# Reading a minibinder interface, side chain by side chain

The target was a bacteriocin immunity protein, a type of protein that protects a bacterium from its own antimicrobial toxin. The site was a largely helical surface, which a 94-residue minibinder faced with its third and fourth helices.

Target sequence: MVNKTEVVNTMQALVSELQKNHAQSETTSYVSETLQKLKKSDGVAFTGSLQLFFNQANIVKISDNIQLNKEEKTLWRKLFAFNSLGNNLWGASL

Starting binder: MARRRLSRRLRRRLRRKLLRIARLARRLGVSPRVFSEEEVRRIVRRFDEKGARKEAENVLDDIDDMNLTDSPSNIQVIANLGKALRRLARRIGQ

Structure prediction before any mutation:
């Protein structure tokens, strides 16, 4: 279902852009740490780490109060599009 | 002396979205001290009084990306969001 290569490539591109503009932010650190965990994992461990990221990342960014530029927003949204592919259908598992 | 406020449309969008989450929080049993409708109104007033347009737009985008529901799996996420929003509101205008 979820393509690991596409997820990792998208997150790597996001980390690269975040490092240009927000190198010292907690958001950049969190996305970077998640990327390393995803690269090292497979199967259920990969899916679980990715789901944790989807649950926490926007909270980190809100608390960090950073402003994403257009490229960063595009990558952020592309990354979150995988959430509906790698989890459940609406109402089916709830 | 003139103060810049949020537009009525942006203020209303922010309030509506945050109140919906506060109602989810109540339904899920999240403590009102962490996230309540009263706290939401205080937060929105602070964003409005400080003219925090970009912060409000970012919060709206971030919350949309979270896809929060009344599932028990969202309890901790919603509680953490409440804490992050209060922290952000306190930092606006510092």
């Amino acid at each position: 279902m979820v393509n690991k290569t596409e997820v990792v490539n998208t997150m790597q591109a996001l980390v690269s852009e975040l490092q240009k503009n927000h190198a010292q932010s907690e958001t950049t650190s969190y996305v970077s740490e998640t990327l390393q965990k995803l690269k090292k994992s497979d199967g259920v461990a990969f899916t679980g780490s990715l789901q944790l990221f989807f649950n926490q990342a926007n909270i980190v960014k809100i608390s960090d109060n950073i402003q994403l530029n257009k490229e960063e927003k595009t990558l952020w949204r592309k990354l979150f599009a995988f959430n509906s592919l790698g989890n459940n259908l609406w109402g089916a598992s709830l | 002396m003139a103060r810049r406020r949020l537009s009525r449309r942006l203020r209303r969008r922010l309030r509506r979205k945050l109140l919906r989450i506060a109602r989810l929080a109540r339904r899920l049993g999240v403590s009102p001290r962490v996230f309540s409708e009263e706290e939401v109104r205080r937060i929105v007033r602070r964003f409005d009084e400080k003219g925090a347009r970009k912060e409000a737009e970012n919060v709206l985008d971030d919350i949309d990306d979270m896809n929060l529901t009344d599932s028990p799996s969202n309890i901790q996420v919603i509680a953490n969001l409440g804490k992050a929003l209060r922290r952000l509101a306190r930092r606006i205008g510092q």

All structures and binding outcomes here were predicted by computer, not measured. Each variant was built from and compared with the reference, the best design so far. Residues belong to the binder unless marked as the target's.

## 1. Lys54Gln + Leu88Phe

Lys54 in helix 3 grazed target Gln67, while Leu88 in helix 4 rested against target Asn65. The pair rendered the binder less potent in the prediction and was dropped. No reliable binding pose emerged, so neither mutation could be singled out.

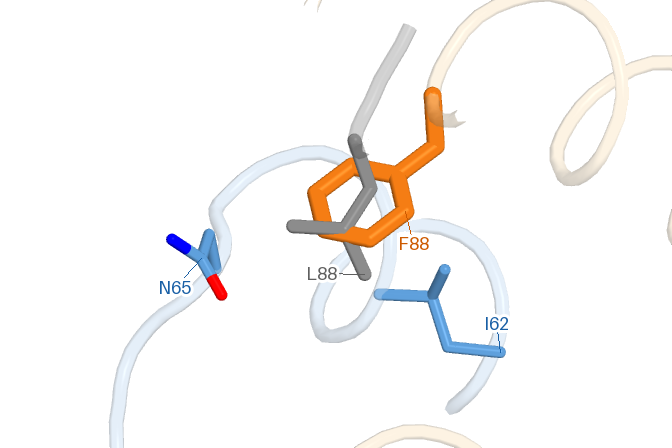
Leu88Phe, with the old side chain gray, the new one orange, and target Ile62 and Asn65 blue. The close-ups each come from a single predicted structure, whose polar contacts are dashed; the text follows the consensus of the predictions, so the two can differ.

## 2. Thr69Met + Asn80Val

Loop residue Thr69 had no consistent partner, and Asn80 in helix 4 lay against target Ile59. There was reason to expect weaker binding from these mutations, and the reference stood. The variant could not be placed with confidence, leaving the cause open.

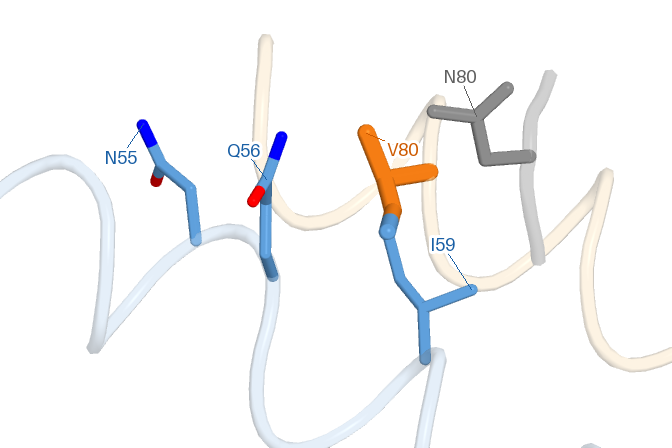
Asn80Val beside target Asn55, Gln56 and Ile59.

## 3. Leu81Val + Ala84Glu

In helix 4, Leu81 brushed target Ile59 and Ile62, and Ala84 sat against target Ser63. Predicted engagement was comparable to the reference, which stayed. Val81 packed against target Ile62, and Glu84 hydrogen-bonded to target Ser63 while Arg87 lost its bond to that serine. Gains and losses may have cancelled.

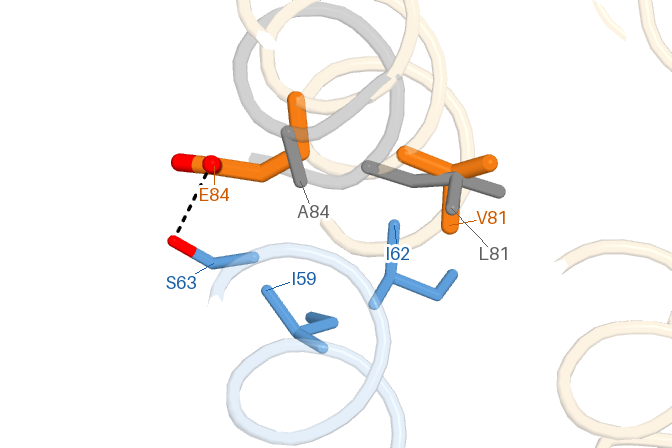
Leu81Val and Ala84Glu with target Ile59, Ile62 and Ser63.

## 4. Asp65Gln

Asp65 in helix 3 only skimmed target Asn58, Trp76, Arg77 and Phe80. Adding this mutation was predicted to make binding far tighter, and the variant became the reference.

Gln65 hydrogen-bonded to target Asn58 and Trp76 and leaned on target Phe80. Glutamine is a carbon longer than aspartate, uncharged, and able to donate hydrogen bonds as well as accept them, which probably suited this partly aromatic patch.

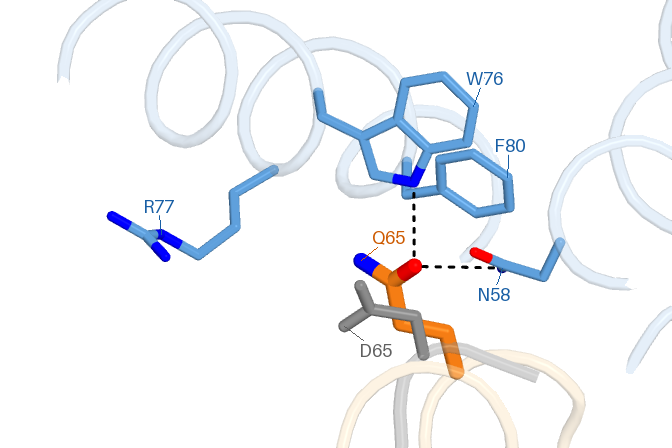
Asp65Gln with target Asn58, Trp76, Arg77 and Phe80.

## 5. Gln65Met + Ala84Trp

Gln65 engaged target Asn58, Trp76 and Phe80, while Ala84 touched target Ser63. Once both were mutated, the modelled interaction was severely undermined, so the reference was kept.

The binder adopted a different pose, with Met65 against target Leu68, Lys73, Trp76 and Arg77, and Trp84 against target Ile62. The lost amide hydrogen bonds, tryptophan's bulk, or both could have been responsible.

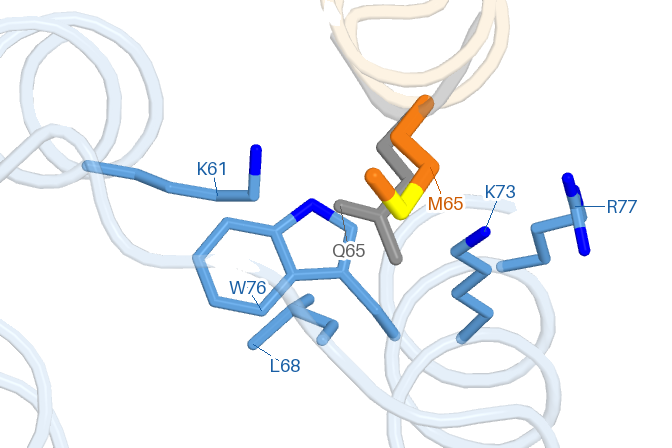
Gln65Met, with the old binder laid onto the new pose, near target Leu68, Lys73, Trp76 and Arg77.

## 6. Asp62Val

Asp62 in helix 3 formed a salt bridge with target Lys61 and nestled against target Asn58 and Ile62. This mutation amounted to a large downgrade in predicted binding and was discarded.

Val62 retained the packing but could not pair with the lysine's positive charge, and Gln65 slipped off target Phe80. Packing alone apparently could not replace the acid.

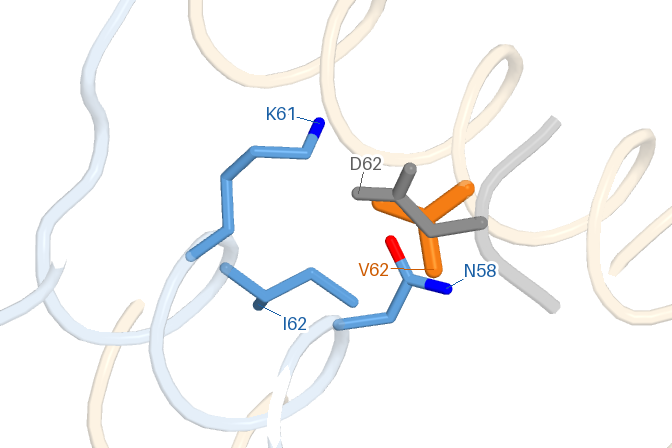
Asp62Val with target Asn58, Lys61 and Ile62.

## 7. Asp62Tyr + Thr69Lys

Asp62 paired with target Lys61, whereas Thr69 made no lasting contact. These mutations rendered the binder far less potent in the model, and neither was kept. There was no dependable pose to inspect, though removing the salt bridge was a plausible cause.

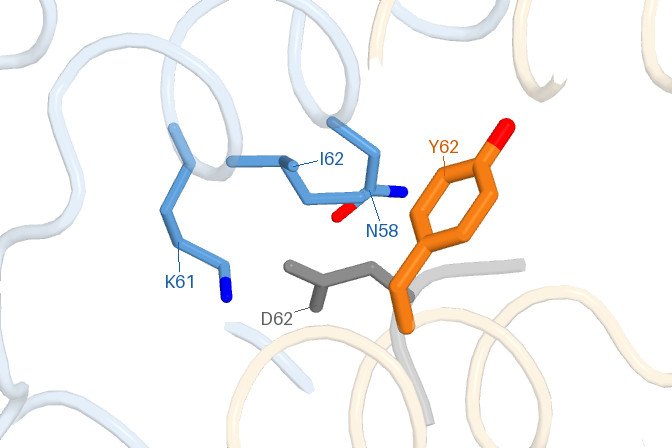
Asp62Tyr with target Asn58, Lys61 and Ile62.

## 8. Asn67Ser + Asn80Ser

Asn67 in the loop grazed target Asn83, and Asn80 met target Ile59. There was reason to expect neither stronger nor weaker binding, so the reference remained. Ser67 brushed target Asn88, and Ser80 still lay against target Ile59, suggesting that a smaller polar residue sufficed there.

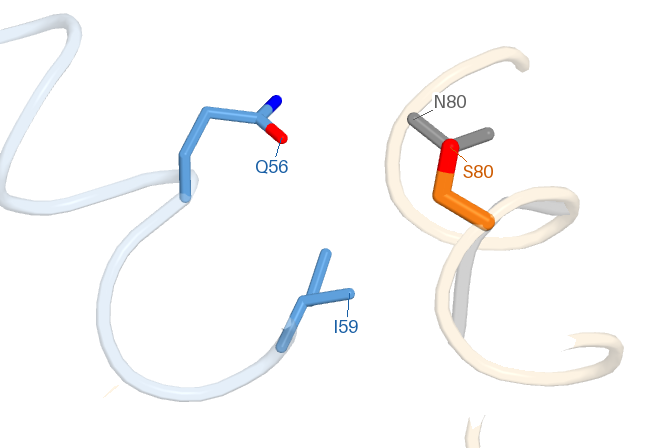
Asn80Ser beside target Gln56 and Ile59.

## 9. Asn74Ser + Arg87His

In helix 4, Asn74 had no regular partner. Arg87, in this reference, formed a salt bridge with target Glu26 and both touched and hydrogen-bonded to target Ser63. Computed engagement was little changed, and the pair was not adopted. His87 kept only the packing, so arginine's polar contacts may have contributed little.

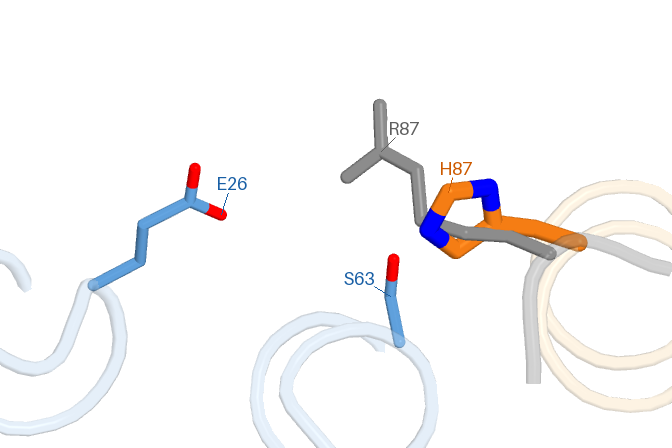
Arg87His with target Glu26 and Ser63.

## 10. Glu55Leu + Asp62Ile

Glu55 in helix 3 lightly touched target Asn65 and Gln67, and Asp62 bridged to target Lys61. Adding these mutations was expected to make binding far weaker, and they were dropped. No trustworthy pose was found. Losing the acid at position 62 was again a suspect, although Leu55 may have contributed.

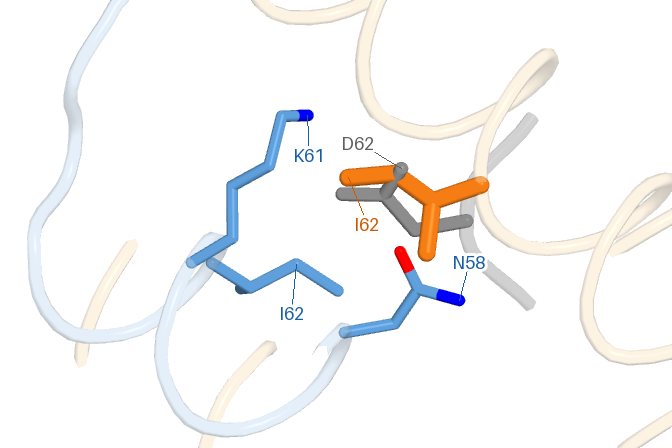
Asp62Ile with target Asn58, Lys61 and Ile62.

## 11. Glu55Leu + Arg91Val

Glu55 skimmed target Asn65 and Gln67, while Arg91 in helix 4 hydrogen-bonded to the backbone of target Ser63. With both mutations made, the predicted interaction was badly weakened, and the reference held.

Leu55 and Val91 each merely grazed target Asn65. Hydrophobic side chains probably offered this polar edge little, but their separate effects were unresolved.

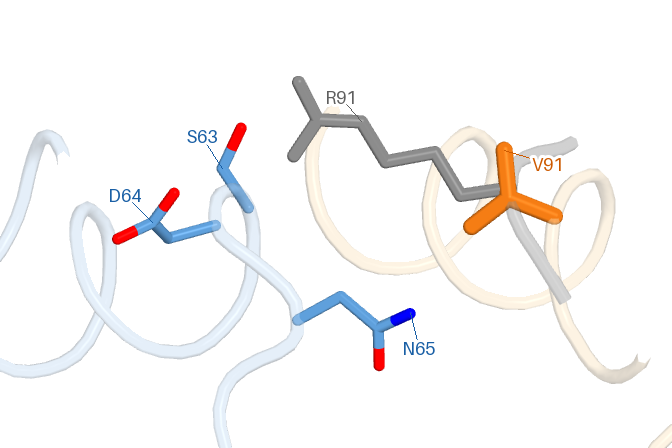
Arg91Val near target Ser63, Asp64 and Asn65.

## 12. Asp62Asn + Thr69Met

Asp62 held its salt bridge to target Lys61, and Thr69 lacked a stable contact. The pair counted as a downgrade to modelled binding and was set aside.

Met69 found no partner. Asn62 kept the packing and hydrogen-bonded to target Lys61, but Gln65 lost its hold on target Asn58 and Phe80. Asparagine has nearly aspartate's shape, which pointed to charge as the missing ingredient.

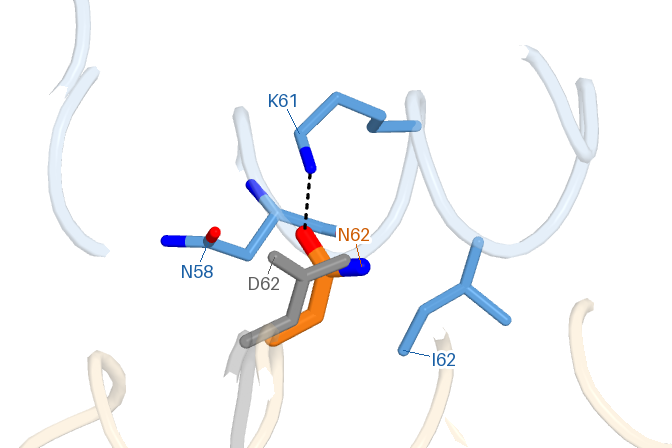
Asp62Asn with target Asn58, Lys61 and Ile62.

## 13. Ser71His

Ser71 sat in the loop without a persistent target contact. Histidine rendered the binder neither more nor less potent in the prediction and was not retained. It just reached target Trp90, probably too lightly to matter.

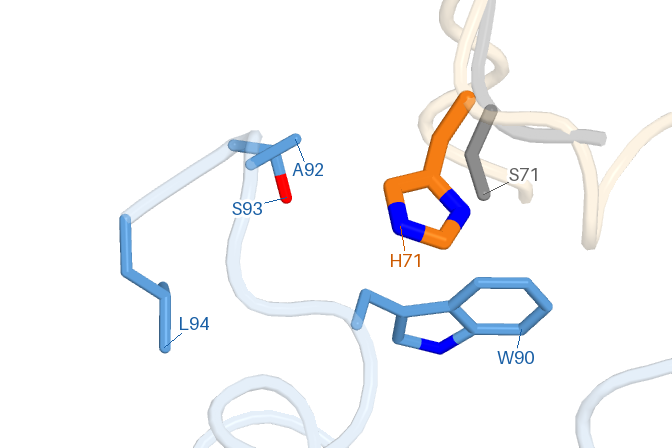
Ser71His near target Trp90, Ala92, Ser93 and Leu94.

## 14. Lys54Glu + Asp61Glu

Lys54 brushed target Gln67. Asp61, also in helix 3, had paired with target Arg77 in the starting design but had no steady partner in this reference. There was reason to expect stronger binding, and this variant became the reference.

Glu54 formed a salt bridge with target Lys73, and Glu61 with target Arg77. Binder Asn58 also gained a hydrogen bond to target Lys73, though Gln65 lost its bond to target Trp76. Reversed charge at 54 and longer reach at 61 plausibly suited this basic patch, but neither was tested alone.

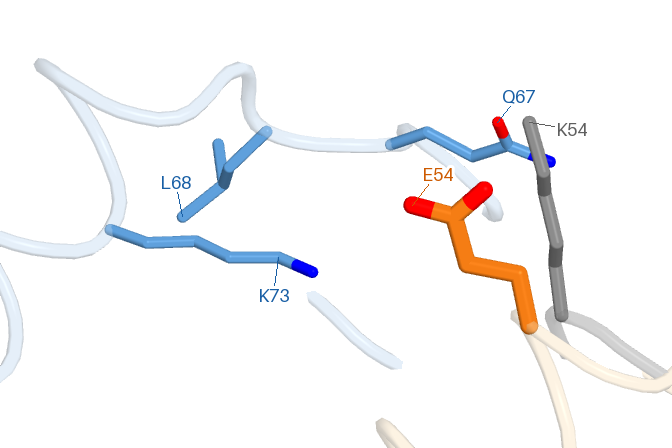
Lys54Glu with target Gln67, Leu68 and Lys73.

## 15. Glu55His + Asn74Ser

Glu55 made glancing contact with target Asn65 and Gln67, and Asn74 had no settled partner. Predicted engagement was reduced relative to the reference, which stayed.

The pose shifted, and His55 hydrogen-bonded to both of those target residues. The new contacts did not explain the decline, a reminder that extra hydrogen bonds need not improve a design.

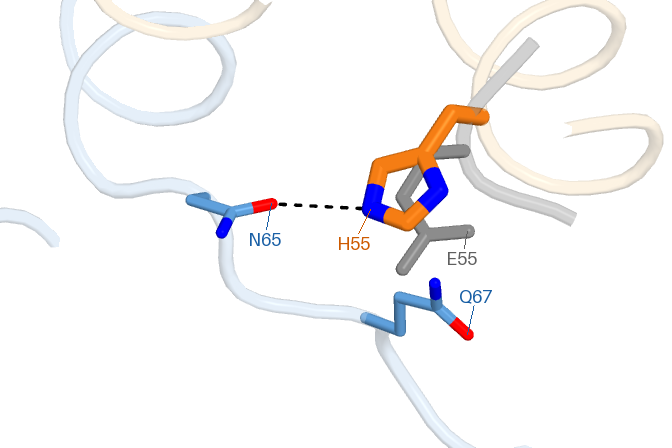
Glu55His with target Asn65 and Gln67.

## 16. Asp62Glu + Arg91Thr

Asp62 contacted target Asn58 and Ile62 and bridged to target Lys61, while Arg91 bonded to the backbone of target Ser63. Adding the pair made no real difference to computed binding, and it was not carried forward.

Glu62 preserved the salt bridge, consistent with charge mattering more than length here. Thr91 gave up the backbone bond, suggesting that this bond's loss alone did not explain variant 11.

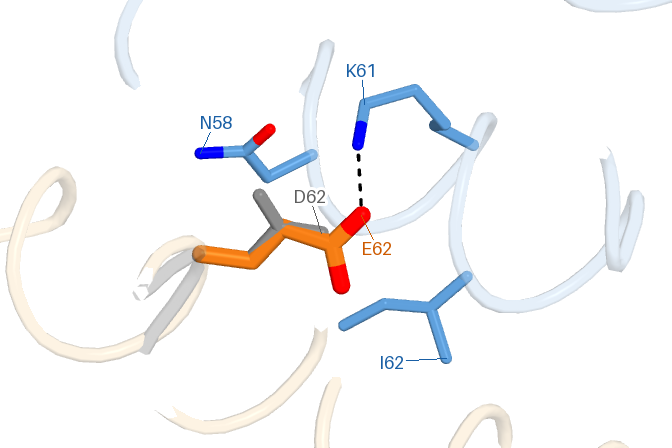
Asp62Glu with target Asn58, Lys61 and Ile62.

## 17. Asn67Lys + Val77Thr

In this reference, Asn67 had no consistent partner, and Val77 in helix 4 rested on target Leu94. Once both were mutated, the predicted interaction was strengthened, and the variant became the reference.

The pose shifted, with Lys67 making no lasting contact and Thr77 only grazing target Asn55 and Ile59. These contacts did not account for the gain.

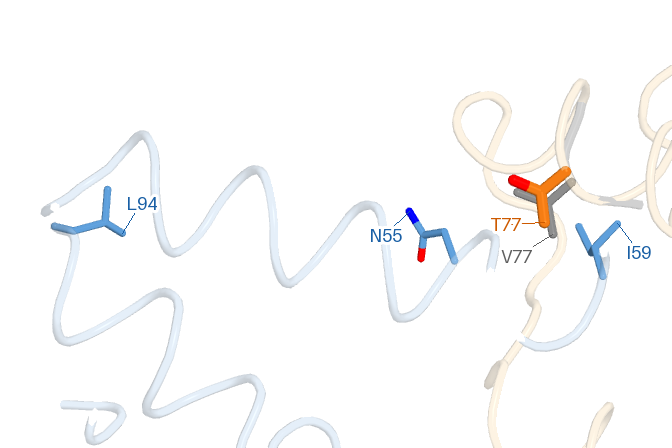
Val77Thr with target Asn55, Ile59 and Leu94.

## What this target wants from a binder

The best design was variant 17, carrying Lys54Glu + Asp61Glu + Asp65Gln + Asn67Lys + Val77Thr. Its predicted binding was far better than the starting design's, and its interface was modelled with confidence.

Final binder: MARRRLSRRLRRRLRRKLLRIARLARRLGVSPRVFSEEEVRRIVRRFDEKGAREEAENVLEDIDQMKLTDSPSNIQTIANLGKALRRLARRIGQ

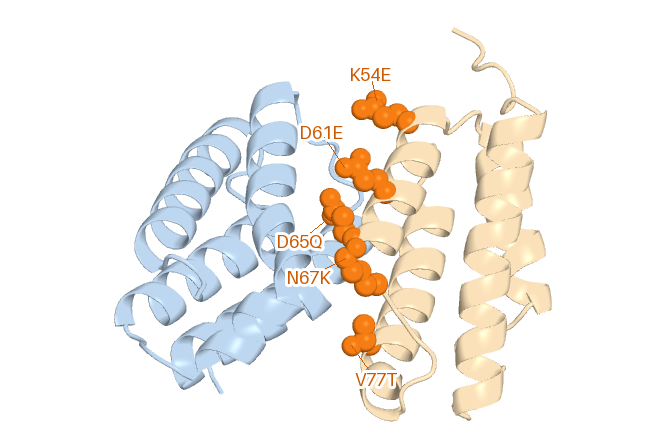
The final complex, with the target pale blue, the binder pale orange, and side chains that differ from the start as orange spheres.

On helix 3, the predictions favored an acid at 62, either aspartate or glutamate, facing target Lys61, and glutamine at 65 against target Asn58 and Phe80. They also favored glutamates at 54 and 61 together, although of those only Glu61 kept its salt bridge in the final pose. Binder Asn58 added hydrogen bonds to target Gln67 and Lys73, and Met66 lay against target Asn58 and Ile59.

On helix 4, Asn80, Leu81, Ala84 and Leu88 covered the hydrophobic patch at target Ile59 and Ile62, with serine also tolerated at 80. Arg87 and Arg91 bonded to target Ser63 but seemed replaceable by other polar residues. Thr77 and loop residue Lys67 were favored as a pair, for unclear reasons.

Variants with bulky aromatics at 84 or 88, valine at 80 or 91, or a replacement for Glu55 fared worse, though always alongside another mutation. Above all, the predictions argued against removing the negative charge at position 62.